Side-chain replacements in a nanobody designed against a superoxide dismutase

The target was superoxide dismutase from Halanaerobiaceae, possibly a single domain of the protein.

Target sequence: MAVEPKIFNFDDVKGISENQLNQHYQLYLGYINSLENIMTTLSTEEQTNYEYRGLKEGETYSLDGIVLHELYFANLGQTNVNPARELIWLINRDFGNYRNWLNDFMRTARVARGWAVLAYDYRDESLHNIMQNAHNVGVVWHAWPLLVLDVYEHAYMIDFGINKERYLGVFKQNIDWSIVNKRFYSLSPINL

Starting nanobody, numbered sequentially rather than by an antibody scheme: QVKLQESGGGLVQPGESLTLSCAVSVRTIDFPSMGWYRQAPGKQREMVASIINGWLPLYLDSVKGRFTVSRDNTKNTVKLQMNSLKPEDTAIYYCNALGVRGNKEYDYWGQGTQVTVSS

Computed backbone of the complex, before any changes:
């Protein structure tokens, strides 16, 4: 299975350097290469159960690494687009107001080792801020991602060093709501 | 040129029902959201009900359980079934559709239809 890398335009991203973004993009390409190597190994070689377990763990780590980075890169950018009116309605319902949601999202990001994700959970029909401590740890299978924030150190170390808080502040100014709104309006029934 | 046409408003007694209907004049634009807003004299316009992508309804708390929004995806028609009407439901009701072109969202509004529930 060949996975084609997605191409992203970072011209609208402010406060994160081209060097940080380009090196982060190279790491994303690395997950694609890793997944392809794993799938090739699984299809062409025999494994012990120990080796098979390692390959299967690497498979989801790489696959979720690809998907989460694509979502993150896509929702970066300073645009003149506001959150959708109906998304704000749900944020108000589920968190009280926008400020409460944002504070909870940033707290989730502050304590996470990998990702913070605003998602719609089809099971309880509500919004959640989800913490993931790795690409393949903390995934909620009935949740549709709307806003994705990478808080692995590789996302900010070049520009921000150990100052995760400054990175989080810059991210708040770089939420591309046109992408988040598109994901929200793409919600549809799941028939499992 | 997008036009929204509301129908179904009128004068009713408390406890009665009305069905509002709204059709969108074009078939070539996707509308990920359609719904109903209302404005009473001297008040701000408020969302009454919205239906996202044809299936996820959102409701104002004061109408939940009494009003039902639905959409016919093949005809771009949205309806609002209003049951157990109360005098506080008296307002001009506006059809709303959200259209998306590229990365931009555009709101389209009907002219409004009066709903009056006598006190």
């Amino acid at each position: 299975m060949a996975v084609e890398p997605k191409i992203f335009n970072f011209d609208d991203v402010k406060g994160i350097s081209e060097n940080q973004l380009n090196q982060h993009y190279q790491l994303y390409l690395g997950y694609i290469n890793s997944l392809e190597n794993i799938m090739t190994t699984l299809s062409t070689e025999e494994q012990t159960n120990y080796e098979y377990r390692g390959l299967k763990e690497g498979e989801t780590y790489s696959l979720d690494g690809i998907v989460l980075h694509e979502l993150y890169f896509a929702n970066l950018g300073q645009t003149n687009v506001n959150p959708a009116r109906e998304l704000i309605w749900l944020i108000n319902r589920d968190f009280g107001n926008y400020r409460n949601w944002l504070n909870d999202f940033m707290r989730t990001a502050r304590v996470a080792r990998g990702w913070a994700v605003l998602a719609y959970d089809y099971r309880d029909e509500s919004l959640h801020n989800i913490m993931q401590n790795a690409h393949n740890v903390g995934v909620v299978w009935h949740a549709w991602p709307l806003l994705v924030l990478d808080v692995y150190e590789h996302a900010y170390m070049i520009d921000f060093g150990i100052n995760k808080e400054r990175y989080l502040g810059v991210f708040k100014q770089n939420i591309d709501w046109s992408i988040v709104n598109k994901r929200f309006y793409s919600l549809s029934p799941i028939n499992l | 040129q997008v036009k929204l046409q509301e129908s179904g408003g009128g004068l009713v007694q408390p406890g009665e029902s009305l069905t509002l209907s709204c059709a969108v004049s074009v078939r070539t634009i996707d509308f990920p959201s359609m719904g109903w807003y209302r404005q009473a004299p001297g008040k701000q316009r408020e969302m009454v009900a919205s239906i996202i992508n044809g299936w996820l309804p959102l409701y104002l708390d004061s109408v939940k359980g009494r009003f039902t929004v639905s959409r016919d995806n093949t005809k771009n028609t949205v309806k609002l079934q209003m049951n157990s009407l109360k005098p506080e439901d008296t307002a001009i009701y506006y059809c709303n559709a959200l259209g998306v072109r590229g990365n931009k969202e555009y709101d389209y509004w009907g002219q409004g239809t009066q709903v009056t529930v006598s006190s």

All structures and outcomes described here were computed predictions, and none was measured at the bench.

The first variant carried I52R in the binder's CDR2, where isoleucine lay against the target's E86, F184 and Y185. The modelled interaction got weaker, and the starting design remained the incumbent. The arginine could not be placed with confidence, so no contacts could be assigned to it. A long, charged side chain may have been a poor fit for this partly aromatic site, despite the nearby glutamate.

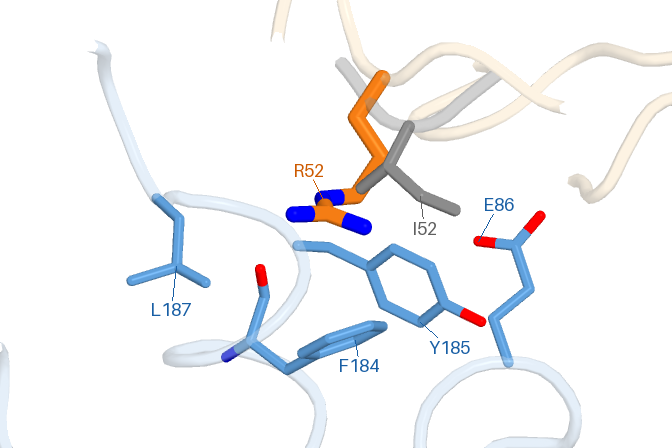
I52R beside target residues E86, F184, Y185 and L187, with the old side chain in gray, the new one in orange and the target's residues in blue. Here and below, any dashes link polar atoms that lie close in one sampled model; some don't hold up in repeat predictions, and the text doesn't count them.

W55L replaced a CDR2 tryptophan that covered the target's Y122, L187, S188 and P189 and formed a hydrogen bond to the L187 backbone. The modelled interaction was essentially unchanged, and the incumbent stayed. Leucine touched only S188, while binder N53 lost its bond to L187 and binder L58 left target W89. However, binder L56 picked up L187 and P189, and binder K64 formed a salt bridge with target E125, which may have offset the losses.

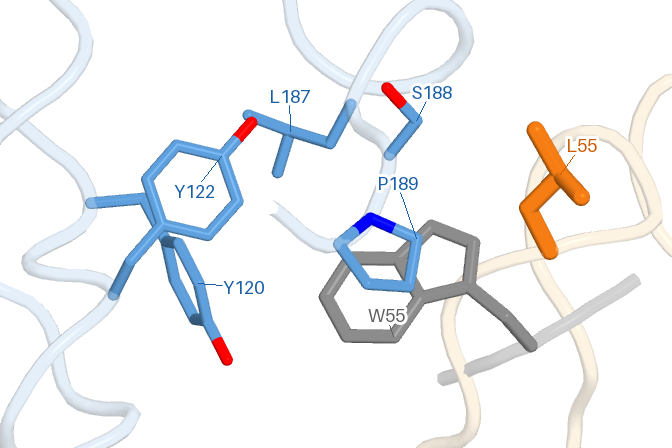
W55L with target residues Y120, Y122, L187, S188 and P189.

In CDR3, L98I altered a leucine that rested on target Y185. This strengthened the modelled interaction, and the variant became the incumbent. Isoleucine rested on the same tyrosine, so the contacts did not explain the gain. Branching closer to the backbone may have given a better fit or steadied the loop.

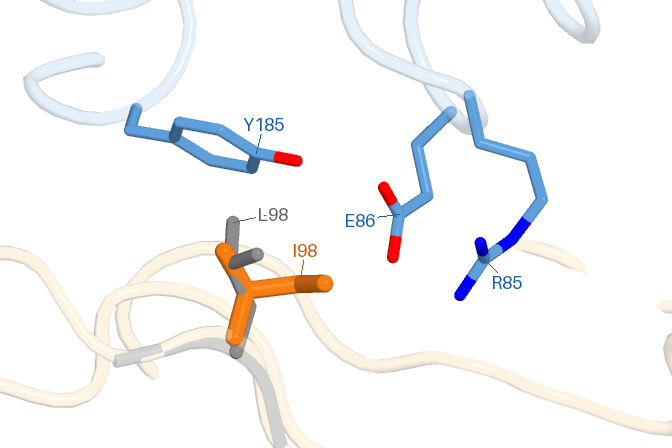
L98I with target residues R85, E86 and Y185.

G102D added an acidic side chain at a CDR3 position that had no persistent contact with the target. The modelled interaction held about level, and the replacement was not kept. Aspartate found no lasting partner either, consistent with a position outside the interface.

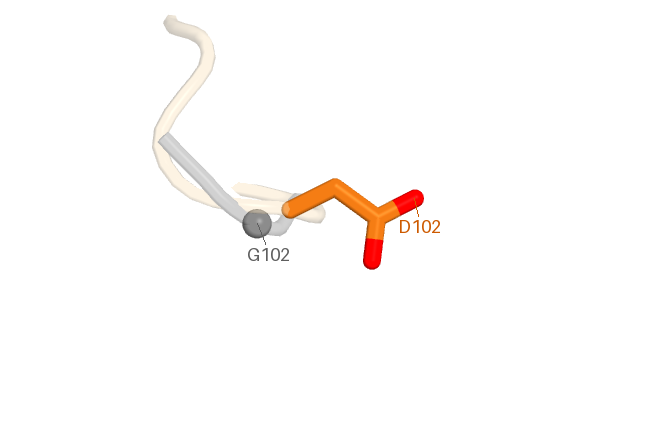
G102D, with no target residue near enough to be drawn.

E105I, also in CDR3, replaced a glutamate that touched target N181 and was hydrogen-bonded to it. The modelled interaction got stronger, making L98I/E105I the incumbent. Isoleucine gave up the hydrogen bond but stayed against N181 and also reached Y185. Nearby, binder N53 gained a bond to the Y185 backbone, while binder I52 lost contact with that residue. Covering the tyrosine with a nonpolar group was probably worth more than an exposed polar bond that water could also supply.

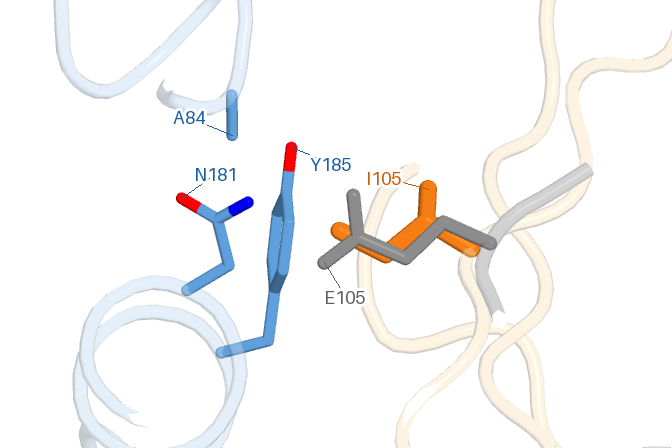
E105I with target residues A84, N181 and Y185.

D107R reversed the charge of a CDR3 aspartate that formed a salt bridge with target R85. The result was a weaker modelled interaction, and the aspartate was retained. The new arginine paired with target E86 but lay against the like-charged R85. Binder S33 and S50 lost their hydrogen bonds to E86, and binder Y37 switched its bond from R85 to E86. Repulsion and the disturbed polar network likely outweighed the new salt bridge and a restored contact between binder I52 and target Y185.

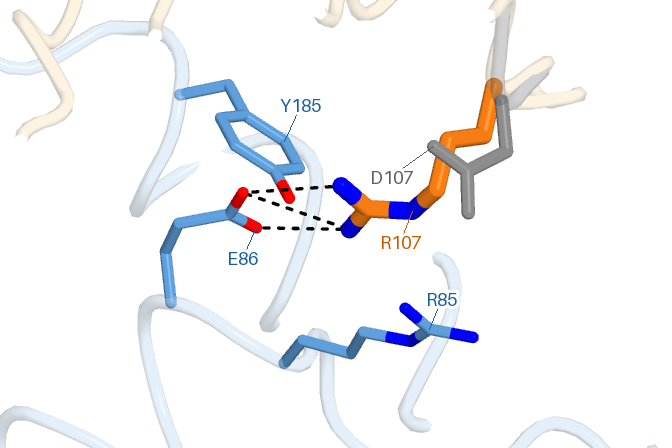
D107R with target residues R85, E86 and Y185.

S50R was made in CDR2, at a serine that was hydrogen-bonded to target E86. The modelled interaction became much weaker, and the incumbent stood. Arginine pressed against E86 and formed a salt bridge with it, so the contacts alone did not account for the drop. One possibility was that a site suited to a small hydroxyl could not hold so large a charged group without strain.

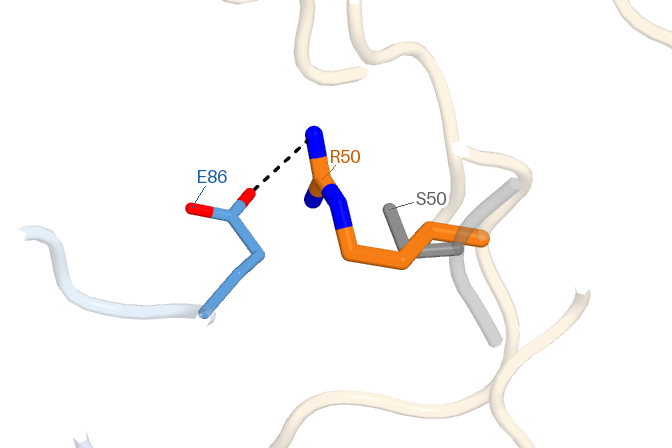
S50R with target residue E86.

W55F put a smaller aromatic ring in place of the CDR2 tryptophan, which in the incumbent touched target Y120, Y122, L187, S188 and P189 and bonded to the L187 backbone. A stronger modelled interaction followed, and L98I/E105I/W55F became the incumbent. Phenylalanine lost the hydrogen bond and the Y120 contact but kept the rest. Since leucine had also shed that bond with little net effect, the bond appeared dispensable. A compact, flat ring may have fitted the patch better than tryptophan while covering more of it than leucine.

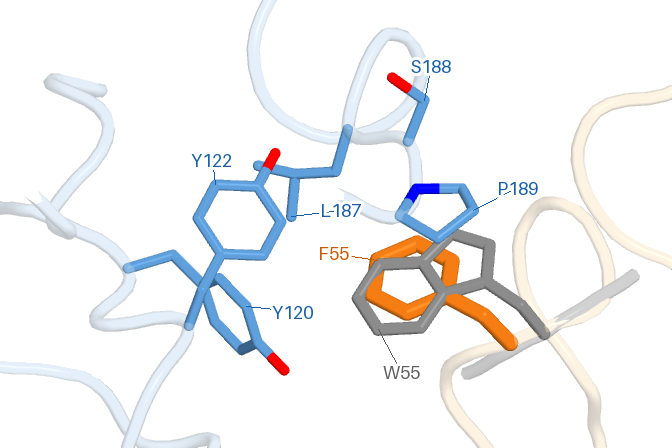
W55F with target residues Y120, Y122, L187, S188 and P189.

At the adjacent CDR2 position, L56Y replaced a leucine that leaned on target Y120. The modelled interaction weakened sharply, and the variant was set aside. Tyrosine spread over Y120, Y122, L187, S188 and P189 and formed a hydrogen bond to the S188 backbone. At the same time, binder F55 lost Y122 and L187, and binder I52 lost E86. The added ring seemed to compete with its neighbour for the same surface, so its broader contact came at the expense of existing packing.

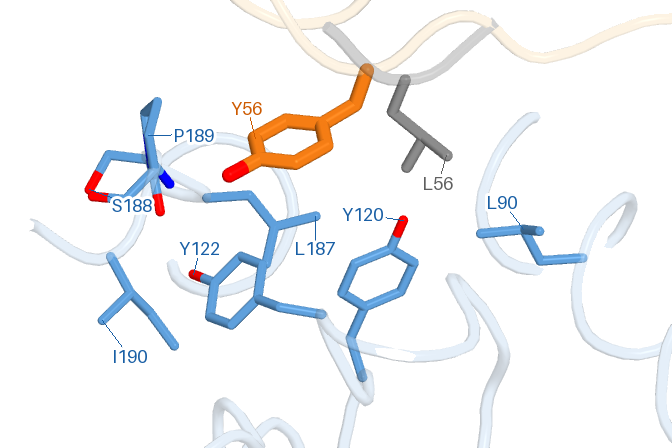
L56Y with target residues L90, Y120, Y122, L187, S188, P189 and I190.

S50R was next applied to the incumbent containing F55, where the serine still bonded to target E86. The modelled interaction was again far weaker, and serine stayed. Arginine made the same salt bridge as before, but this time binder Y37 no longer packed against target R85, and binder N96 lost its hydrogen bond to it. These losses supported the idea that extra bulk at position 50 crowded the polar network.

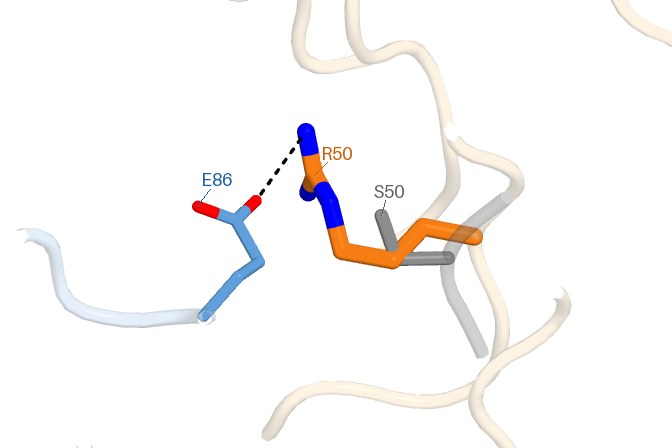
S50R with target residue E86.

Y59L changed a CDR2 tyrosine that only grazed target W89. There was no appreciable change in the modelled interaction, and the incumbent was kept. Leucine's contact with W89 was just as marginal, suggesting that the aromatic ring had contributed little.

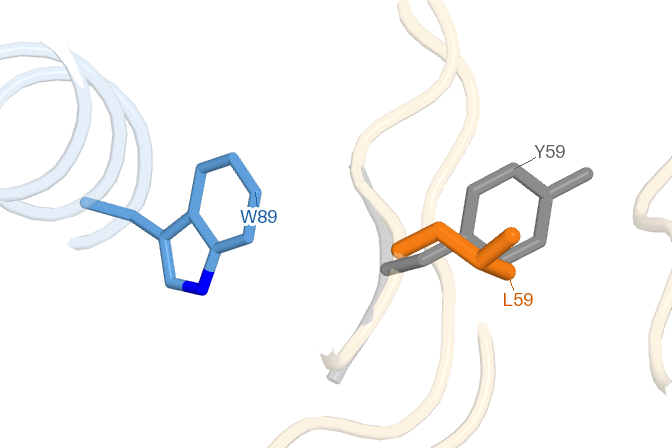
Y59L with target residue W89.

N53S shortened a CDR2 asparagine that lay against target L187 and was hydrogen-bonded to the backbones of Y185 and L187. The modelled interaction got weaker, so asparagine was retained. Serine preserved both the packing and the bond at L187 but lost the bond to Y185. Its hydroxyl probably lacked the reach and bonding capacity that let the amide bridge this stretch of backbone.

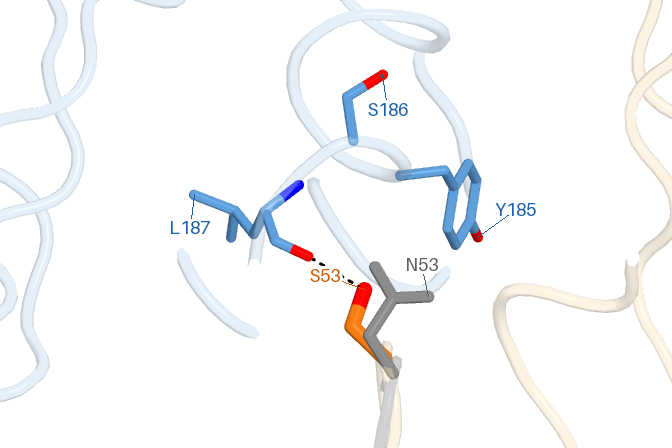
N53S with target residues Y185, S186 and L187.

L56W placed tryptophan at the CDR2 leucine that contacted target Y120. This left the modelled interaction much weaker, and the incumbent was unchanged. Tryptophan touched target Y120, Y122 and E125, while binder F55 came away from Y122, L187 and S188. As with tyrosine, a large ring at position 56 apparently pushed F55 off its site.

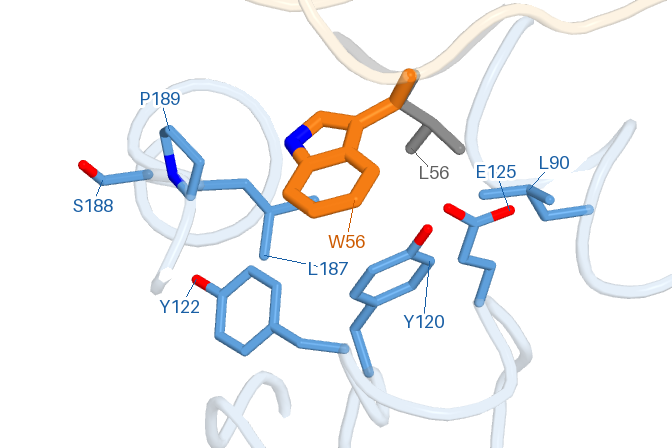
L56W with target residues L90, Y120, Y122, E125, L187, S188 and P189.

Y59S put a small polar residue in place of the CDR2 tyrosine at the edge of target W89. The modelled interaction stayed about the same, and the replacement was not adopted. Serine, too, made only glancing contact with W89. With tyrosine, leucine and serine performing alike, this side chain appeared to matter little to the interface.

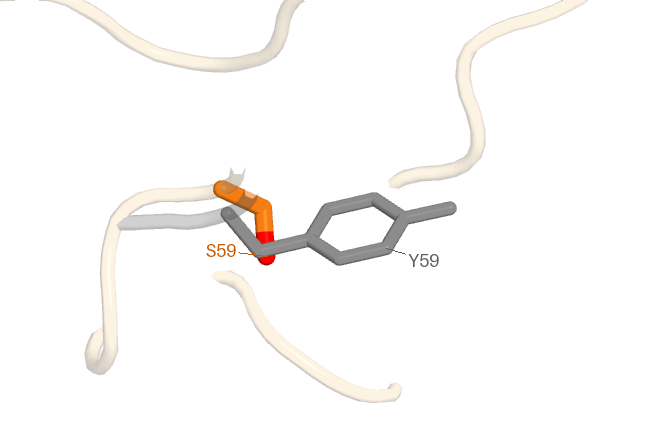
Y59S, with no target residue near enough to be drawn.

I52V trimmed the CDR2 isoleucine, which now lay against target E86 and F184. The modelled interaction was neither clearly stronger nor weaker, and the incumbent remained. Valine kept those contacts and added Y185, while binder N53 gained packing on Y185 and a bond to the F184 backbone. These additions brought no net benefit, but the site evidently tolerated a smaller branched, nonpolar residue better than it had arginine.

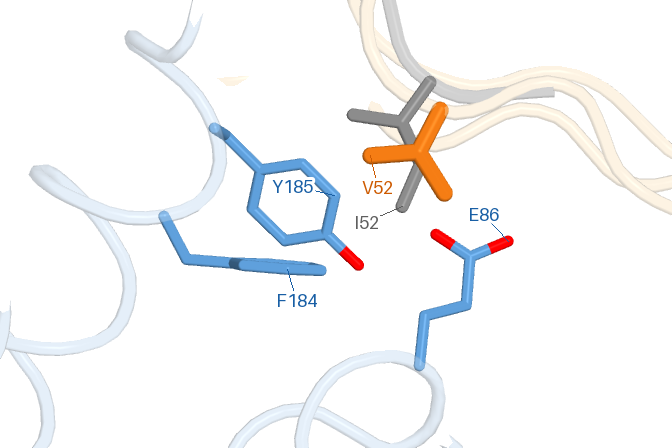
I52V with target residues E86, F184 and Y185.

The best design overall was W55F/L98I/E105I. Its modelled interaction was far stronger than that of the starting nanobody, although the interface was predicted with only moderate confidence.

Final sequence: QVKLQESGGGLVQPGESLTLSCAVSVRTIDFPSMGWYRQAPGKQREMVASIINGFLPLYLDSVKGRFTVSRDNTKNTVKLQMNSLKPEDTAIYYCNAIGVRGNKIYDYWGQGTQVTVSS

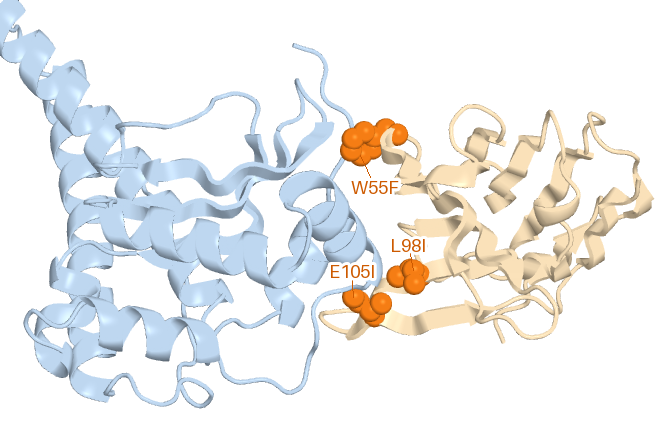
The whole final complex, with the target in pale blue, the binder in pale orange and the side chains that differ from the start as orange spheres.

Taken together, the predictions favored nonpolar cover for the target's helical Y185, supplied by binder I98 and I105 alongside P32 and V100. On the target loop patch of Y122, L187, S188 and P189, they favored phenylalanine at binder position 55, with leucine at 56 resting on target Y120. Position 52 suited isoleucine or valine, and asparagine was preferred to serine at 53 for bonding to the target backbone. Binder M47 and L58 packed against target W89 but were not varied.

At the target's charged pair, the predictions favored keeping the original polar network: binder D107, Y37 and N96 facing R85, and the small hydroxyls of S33 and S50 facing E86. Positions 59 and 102 were indifferent to the replacements tried. The changes to avoid were arginine at 50, 52 or 107 and a large aromatic ring at 56. In these models, a new salt bridge or a wider contact did not pay when it came with disruption of neighbouring interactions.